# Side-chain substitutions in a minibinder against a Filimonas thioredoxin domain protein

The target was a thioredoxin domain-containing protein from the bacterium Filimonas, and the sequence used may represent a single domain.

Target sequence: MRKLILAFLLMTGVGNFVQAQQSDSSAPYRKRPTLPTFQILQSDSTWFTDSKIPAGRPVVIVYFSPECGHCQLEAEDIVKHMNELKNAFFVMVSYHSPQDIGGFAHKYQLEGLDNVRLGRDTEYYLPSFYQVTQTPFIAVYNAKHQLVDIFRNGAGAEKLAKAINKRQGDNKKASRKKQ

The binder was a 64-residue minibinder with two helices joined by a loop.

Starting sequence: MRPLTRRDRREAAAIEAAMFALMNALGPLPGSGDPEARRRNREIIAAVDRLLPRLRRVYARRNQ

Predicted starting complex, target first:
Amino acid sequence: MRKLILAFLLMTGVGNFVQAQQSDSSAPYRKRPTLPTFQILQSDSTWFTDSKIPAGRPVVIVYFSPECGHCQLEAEDIVKHMNELKNAFFVMVSYHSPQDIGGFAHKYQLEGLDNVRLGRDTEYYLPSFYQVTQTPFIAVYNAKHQLVDIFRNGAGAEKLAKAINKRQGDNKKASRKKQ
Amino acid sequence: MRPLTRRDRREAAAIEAAMFALMNALGPLPGSGDPEARRRNREIIAAVDRLLPRLRRVYARRNQ
């Protein structure tokens, strides 16, 4: 019965799933604009959790697919411009197997970088939290792990560098408030 | 290895869109105390997991 209801909903434009187009304004990340708790399964079969992210560093969540051309271009651009990006910690997440994610990391030279971890979100929590509809999806958090920007179609290194260096109010605004 | 056709790319995009639609319907996770919500979430996860092999088969057409 319930499997038939799910199949019926998929065929008829899915009542609750159709609301996903409007749920972005009510998506969990908007109500909880701090770095979410999460865990990802890495290609070596170990877990990486948000608790292992160094304090005081910006965080970039990238939700991707190894087979996605725009994701491949985003990864290449990140690596090419890593000198401008290395103060941030990158967490690259996919629904693909840890082995496929590991192959992507190898191919695009993301292996062995101290500030990059990759893995599978085995319970698909992050797509629900952000209401992801396509890849690459990017969320940027500042050094206090508060949300700064999202990019639903990738960002490229220039936009990422601006976002990870965007502090609340920048230097001019922060200086005025101290007075 | 051949590039995917436009039809192949559209098919892959449709499958991925369906997977994201399902993932976006997941309720509170993890640690929800509501048994019905947990069971619904397990069914949704199973549906996503059934779609992934179909998506992989579309991409495998590059090897033909």
């Amino acid at each position: 019965m319930r499997k038939l209801i799910l199949a019926f909903l998929l065929m008829t434009g899915v009542g609750n799933f159709v609301q996903a187009q409007q749920s972005d304004s009510s998506a969990p990340y908007r109500k909880r604009p701090t770095l979410p708790t999460f865990q990802i399964l890495q290609s070596d079969s170990t877990w990486f959790t948000d608790s292992k992210i160094p304090a005081g560093r910006p965080v970039v969540i990238v939700y991707f697919s190894p087979e996605c051309g725009h994701c491949q271009l985003e990864a290449e651009d990140i690596v090419k411009h890593m000198n401008e990006l290395k103060n941030a910690f990158f967490v690259m997440v996919s629904y693909h197997s840890p082995q496929d994610i590991g192959g992507f990391a190898h191919k695009y030279q993301l292996e062995g970088l101290d500030n990059v971890r990759l893995g599978r979100d085995t319970e698909y929590y992050l797509p629900s939290f952000y209401q992801v509809t396509q890849t690459p999806f990017i969320a940027v958090y500042n050094a206090k792990h508060q949300l700064v920007d999202i990019f639903r179609n990738g960002a490229g290194a220039e936009k990422l560098a601006k976002a990870i260096n965007k502090r609340q109010g920048d230097n001019k605004k922060a200086s005025r408030k101290k007075q | 290895m051949r590039p995917l056709t436009r039809r192949d790319r559209r098919e892959a995009a449709a499958i991925e869109a369906a997977m994201f639609a399902l993932m976006n319907a997941l309720g509170p996770l993890p640690g929800s105390g509501d048994p019905e919500a947990r069971r619904r979430n397990r069914e949704i996860i199973a549906a996503v997991d059934r779609l992934l092999p179909r998506l992989r088969r579309v991409y495998a057409r590059r090897n033909q």

The target's site combined aromatic residues (Y63, Y95, Y124, Y125, F129), a loop running from Q131 to T135, and charged residues including R32, E67, D100 and R120. All structures and binding outcomes were computed, and none was measured. Each design was built on and compared with the baseline, the best sequence so far. Substitutions always refer to the binder.

## Design 1: L29F/E36L/E43D/L52M

Binder L29, in the loop, lay against target Y125, and L52, on helix 2, against target Y95. E36 and E43 had no stable partners. These substitutions were predicted to leave binding about the same, and were not kept. F29 and M52 met the same tyrosines as the leucines had, suggesting an even exchange of hydrophobic surface.

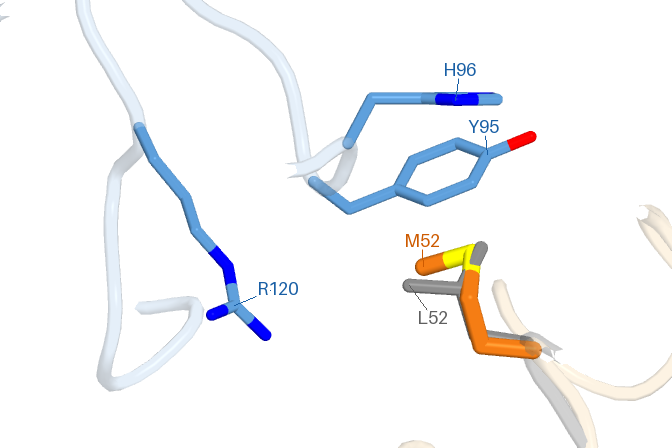
L52M is shown near target Y95, H96 and R120, with the old side chain gray, the new one orange and target residues blue. In every panel, a dashed line is a polar contact in that particular model; some don't hold up in repeat predictions, and the text doesn't count them.

## Design 2: A21S/L26M

Binder A21, on helix 1, made no lasting contact, while loop residue L26 touched target Y124 and hydrogen-bonded through its backbone to S128. The variant was classed as affinity-preserving in the prediction and was set aside. M26 kept the backbone bond but left Y124. New contacts, from S21 to target F17 and from binder I45 to target E123, may have compensated.

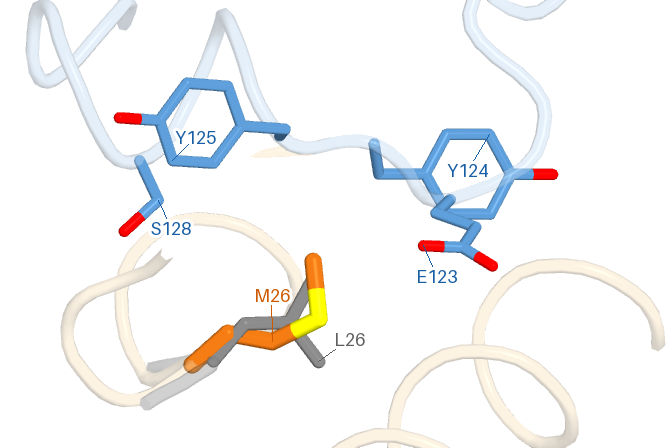
L26M is shown with target E123, Y124, Y125 and S128.

## Design 3: L22M/N24Q

On helix 1, L22 had no regular partner, whereas N24 rested on target Q131 and formed hydrogen bonds with it and the V132 backbone. Recognition of the target was expected to continue essentially unaltered, so the baseline stood. Q24 still bonded to both residues, so the site apparently accommodated a longer amide.

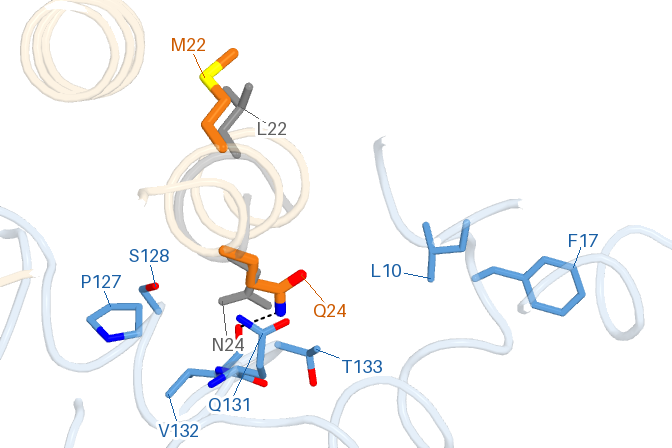
N24Q and L22M are shown with target residues including Q131, V132 and T133.

## Design 4: E36Q/L52I

Binder E36 made no sustained contact, and L52 leaned on target Y95. After these substitutions, the model suggested that the binder likely bound as before, and neither was retained. I52 still met Y95, as might be expected of an isomer of leucine.

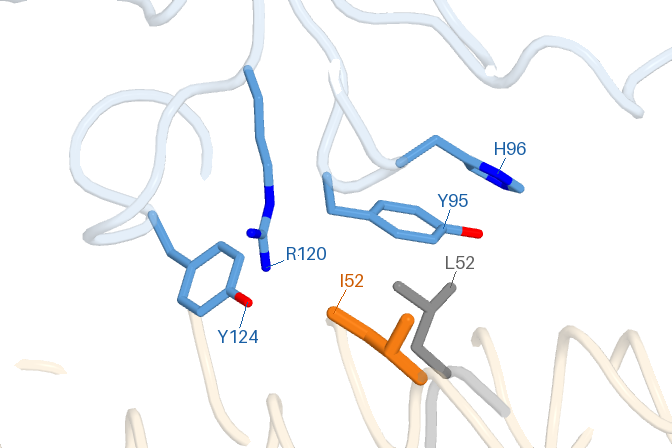
L52I is shown with target Y95, H96, R120 and Y124.

## Design 5: N24S/Y59K

Binder N24 bonded to target Q131 and V132, and Y59, late in helix 2, lay against target E67. With these changes the protein became a weaker binder in the prediction, and was dropped. Serine, probably too short to reach, kept only the backbone bond to Q131. K59 formed a salt bridge with E67, but binder R62 lost its own, so one ion pair merely replaced another.

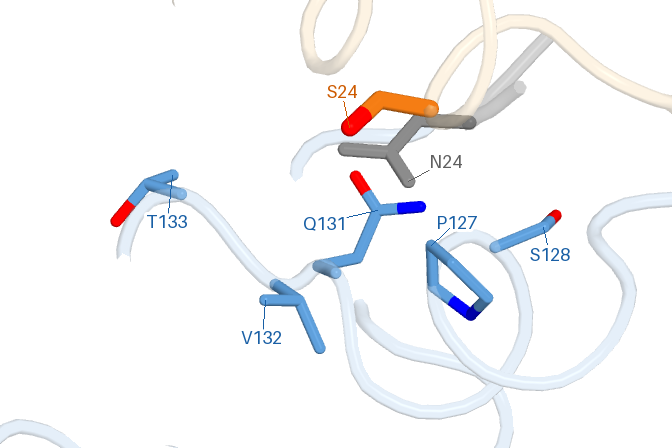
N24S is shown with target P127, S128 and Q131 to T133.

## Design 6: G27N/L29F

In the binder's loop, G27 had no stable partner and L29 touched target Y125. The variant was predicted to gain affinity and became the baseline. F29 nestled among target P28, R32, Y125 and F129, while the binder's own P28 gained contacts with target P28, Y125 and S128. L29F had not found this pocket in design 1, so N27, which made no steady contact itself, may have helped position the ring by restricting the backbone.

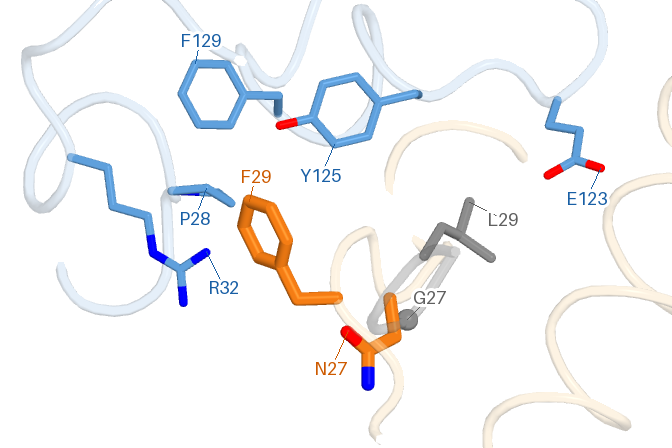
L29F and G27N are shown with target P28, R32, E123, Y125 and F129.

## Design 7: N24I/F29L/P53A/L55K

Binder N24 bonded to the target's Q131 and V132, and F29 occupied its pocket. On helix 2, P53 had no partner and L55 touched target Y95. Together these substitutions impaired predicted binding and were discarded. I24 made no hydrogen bonds, and L29 lost steady contact altogether. New bonds from K55 to target Y95 and H96 apparently did not make up for these losses.

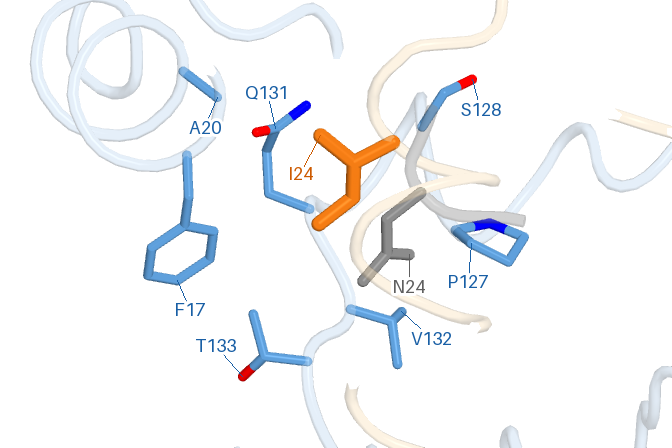
N24I is shown with target residues including Q131, V132 and T133.

## Design 8: F20W/N24I/F29L/L55K

Binder F20, on helix 1, sat among target Y63, Y95, P127, V132, T133 and T135. N24, F29 and L55 started as in design 7. The computation rated this variant affinity-lowering, and it was not kept. W20 added a hydrogen bond to the target's T133 backbone, but L29 touched only R32. Binder E16 left target Y95, and K55 paired with target E67 in place of R62. The larger ring may have shifted the helix, although its effect was not isolated.

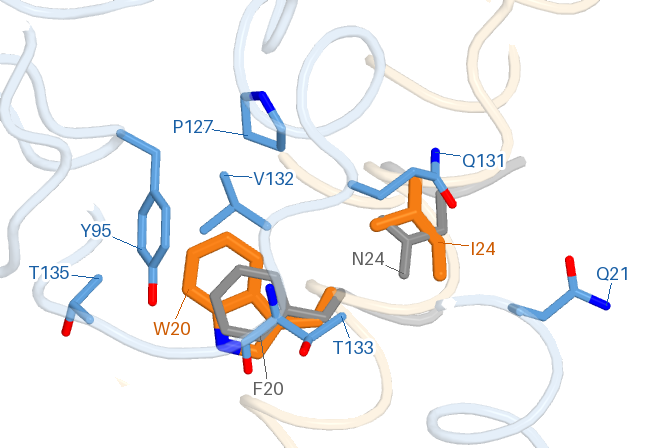
F20W and N24I are shown near target Y95, P127 and Q131 to T133, with the old binder overlaid on the new pose.

## Design 9: F29L/I45T/L52I/Y59M

Binder F29 filled its pocket. Along helix 2, I45 touched target E123 and Y124, L52 touched Y95, and Y59 touched E67 and H96. Predicted recognition deteriorated sharply, leaving the baseline in place. L29 only grazed target Y125, T45 lost E123, and M59 lost H96. Shrinking several side chains at once probably removed too much buried surface.

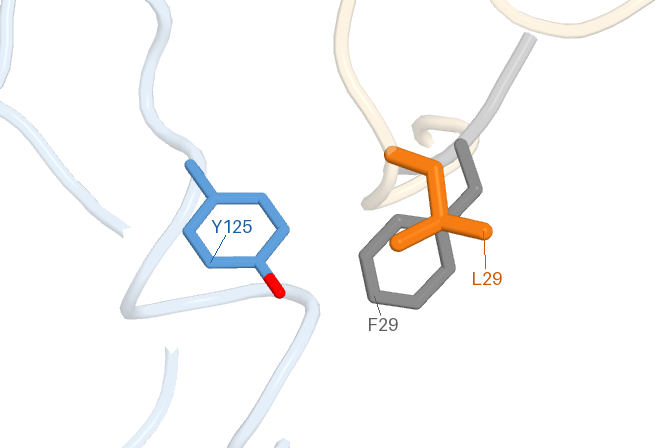
F29L is shown with target Y125, with the old binder overlaid on the new pose.

## Design 10: D8E/L52Y/P53A/R56E

Binder L52 touched target Y95, while D8, P53 and R56 had no stable partners in this baseline. After these substitutions, the binder was predicted to bind more tightly, and all four were carried into a new baseline. Y52 lay against target Y95 and H96 and hydrogen-bonded to H96, D100 and the S97 backbone.

Tyrosine offers both a ring and a hydroxyl, which plausibly suited this partly polar patch, and removing P53 may have steadied the helix. The gain came although E56 approached the like charge of target D100 and binder D49 lost its salt bridge to target R120.

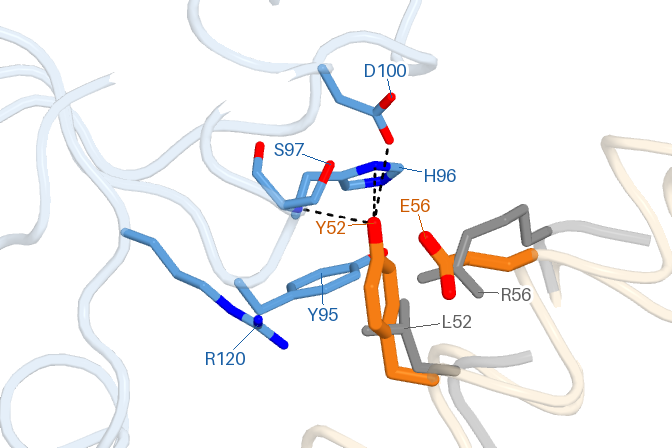
L52Y and R56E are shown with target Y95, H96, S97, D100 and R120.

## Design 11: P3R/A17E/F29L/Y59M

Binder P3 and A17 had no lasting contacts, F29 touched target P28, R32 and F129, and Y59 touched E67. This combination gave a weaker binder in the model and was set aside. L29 reached only R32, M59 stayed on E67, and binder M23 lost target Y95. Leucine again seemed unable to span the phenylalanine's pocket.

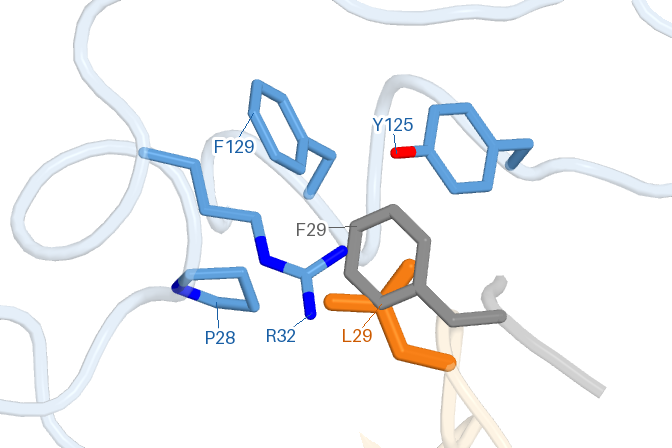
F29L is shown with target P28, R32, Y125 and F129.

## Design 12: Y52L/Y59H

Binder Y52 bonded to target H96, S97 and D100, and Y59 rested on E67. The variant was expected to lose affinity and was not adopted. L52 kept only the contact with target Y95, while H59 remained on E67. The lost hydrogen bonds offered one explanation, but the smaller ring at 59 could also have mattered.

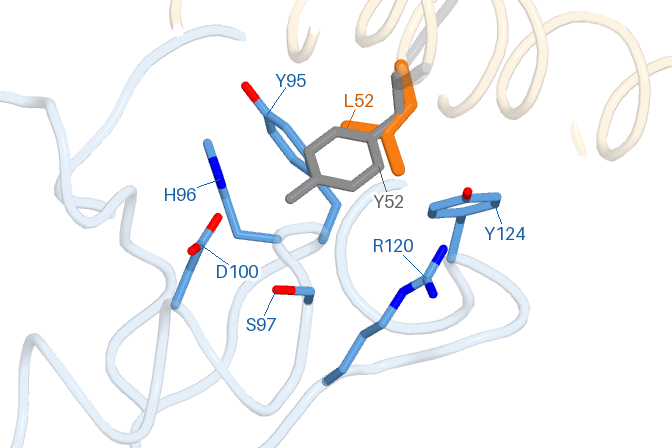
Y52L is shown with target residues including Y95, H96, S97 and D100.

## Design 13: A13E/N24I/D49N/Y52L

Binder A13 had no partner, N24 bonded to target Q131 and V132, D49 to Y124, and Y52 to H96, S97 and D100. These substitutions did not appreciably move predicted binding, so the baseline stayed. N49 preserved its bond, and I24 touched Q131 and T133 while keeping the backbone bond to Q131. L52 again made no hydrogen bonds, but E56 no longer crowded target D100. That relief also occurred in design 12, so the contacts did not fully explain the tolerance here.

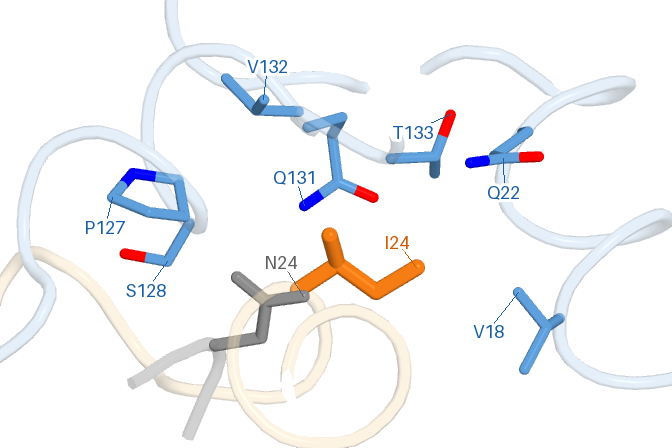
N24I is shown with target residues including Q22, Q131, V132 and T133.

## Design 14: F20L/N24S/L26Y/Y59F

Binder F20 sat between target Y63, Y95 and the loop around T133, with N24 bonded to Q131 and V132. L26 touched target Y124, and Y59 touched E67. The variant was computed to be strongly affinity-lowering and was dropped. L20 reached only Y95, S24 lost V132, and Y26 traded Y124 for S128. The underfilled pocket at position 20 was a likely contributor.

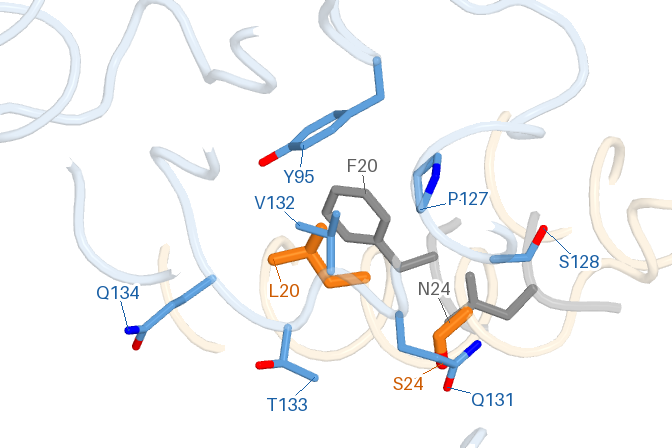
F20L and N24S are shown with target residues including Y95 and Q131 to Q134.

## Design 15: F20Q/D49E

Binder F20 occupied its largely hydrophobic pocket, and D49 hydrogen-bonded to target Y124. Modelled recognition deteriorated greatly, and neither change was kept. Q20 engaged only target V132, E49 touched Y124 without bonding, and binder E16 lost target Y95. A polar amide was probably a poor replacement for a buried ring.

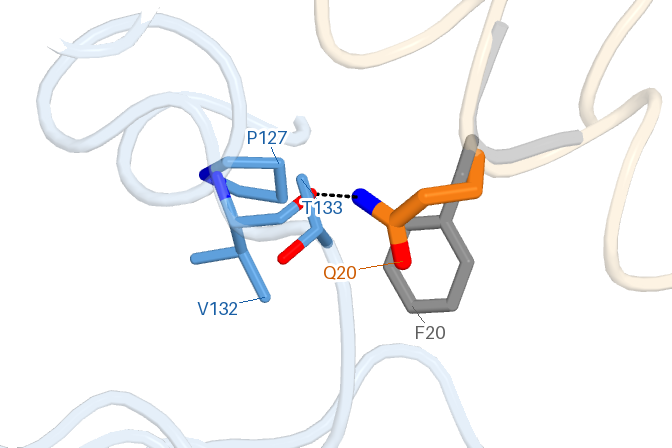
F20Q is shown with target P127, V132 and T133, with the old binder overlaid on the new pose.

## Design 16: E16R/M19F

On helix 1, both E16 and M19 lay against target Y95, and E16 also hydrogen-bonded to it. After these substitutions, the binder was predicted to bind far more loosely, so the baseline remained. R16 scarcely reached Y95. F19 kept its contact, but binder L55 lost Y95 and F20 lost target T135. Charge reversal and added bulk may both have disturbed the fit around this tyrosine.

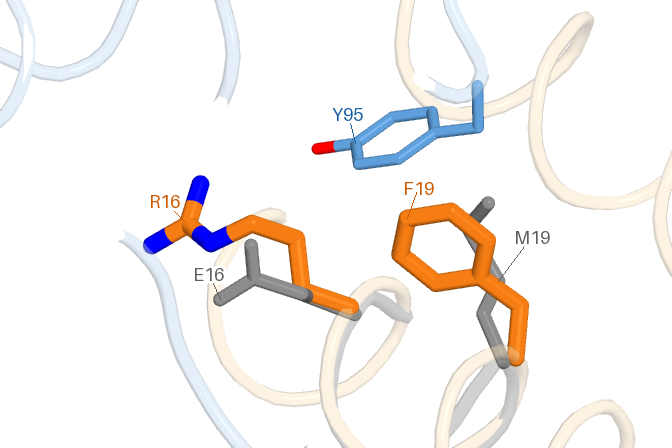
E16R and M19F are shown with target Y95, with the old binder overlaid on the new pose.

## Design 17: M19L/N24L/I45F/R62H

Binder M19 touched target Y95, N24 bonded to Q131 and V132, I45 touched E123 and Y124, and R62 formed a salt bridge with E67. The protein became a much weaker binder in the prediction and was discarded. L19 and F45 kept their partners, but L24 made no hydrogen bonds and H62 hardly met E67. Losing polar anchors at both ends of the interface may have accounted for the decline.

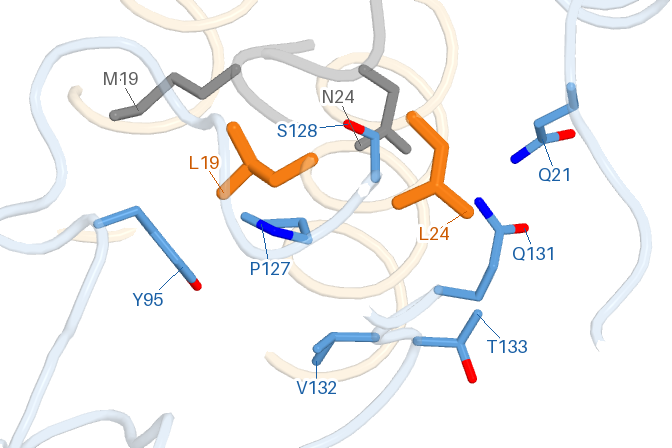
N24L and M19L are shown with target residues including Y95, P127 and Q131.

## What the predictions favor at this site

Design 10 was the best overall, carrying D8E/G27N/L29F/L52Y/P53A/R56E. It was predicted to bind far better than the starting sequence, with a confidently modelled interface.

Final sequence: MRPLTRRERREAAAIEAAMFALMNALNPFPGSGDPEARRRNREIIAAVDRLYARLERVYARRNQ

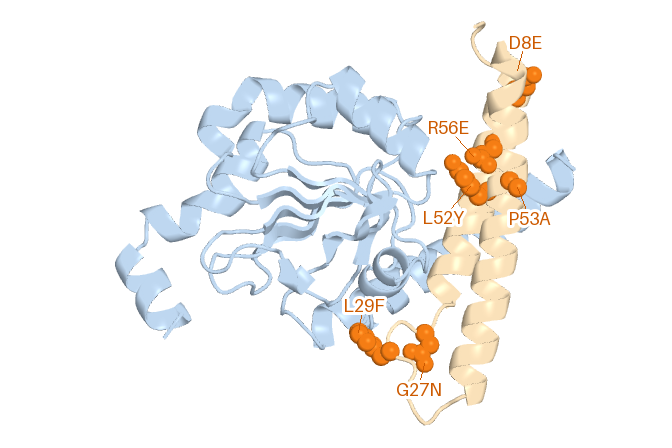
The final complex is shown with the target pale blue, the binder pale orange and side chains that differ from the start as orange spheres.

The predictions favored phenylalanine at binder position 20, between target Y63, Y95 and the T133 loop, and at 29, alongside N27, against target P28, R32 and F129. Binder E16, M19, M23 and L55 surrounded target Y95, while L26, I45, V48 and a hydrogen-bonding D49 covered target Y124.

At the polar edges, the models favored an amide at 24 for the target's Q131 and V132, and tyrosine at 52 for H96, S97 and D100, although design 13 showed that neither was indispensable. Target E67 was best served by binder Y59 and R62.

Every design that replaced F20, F29 or Y59 lowered predicted binding, as did those with E16R/M19F or R62H. These changes always came in combination, so their individual costs remained uncertain. The predictions argued against shrinking the aromatic anchors, crowding target Y95, or adding a salt bridge that only displaced an existing one.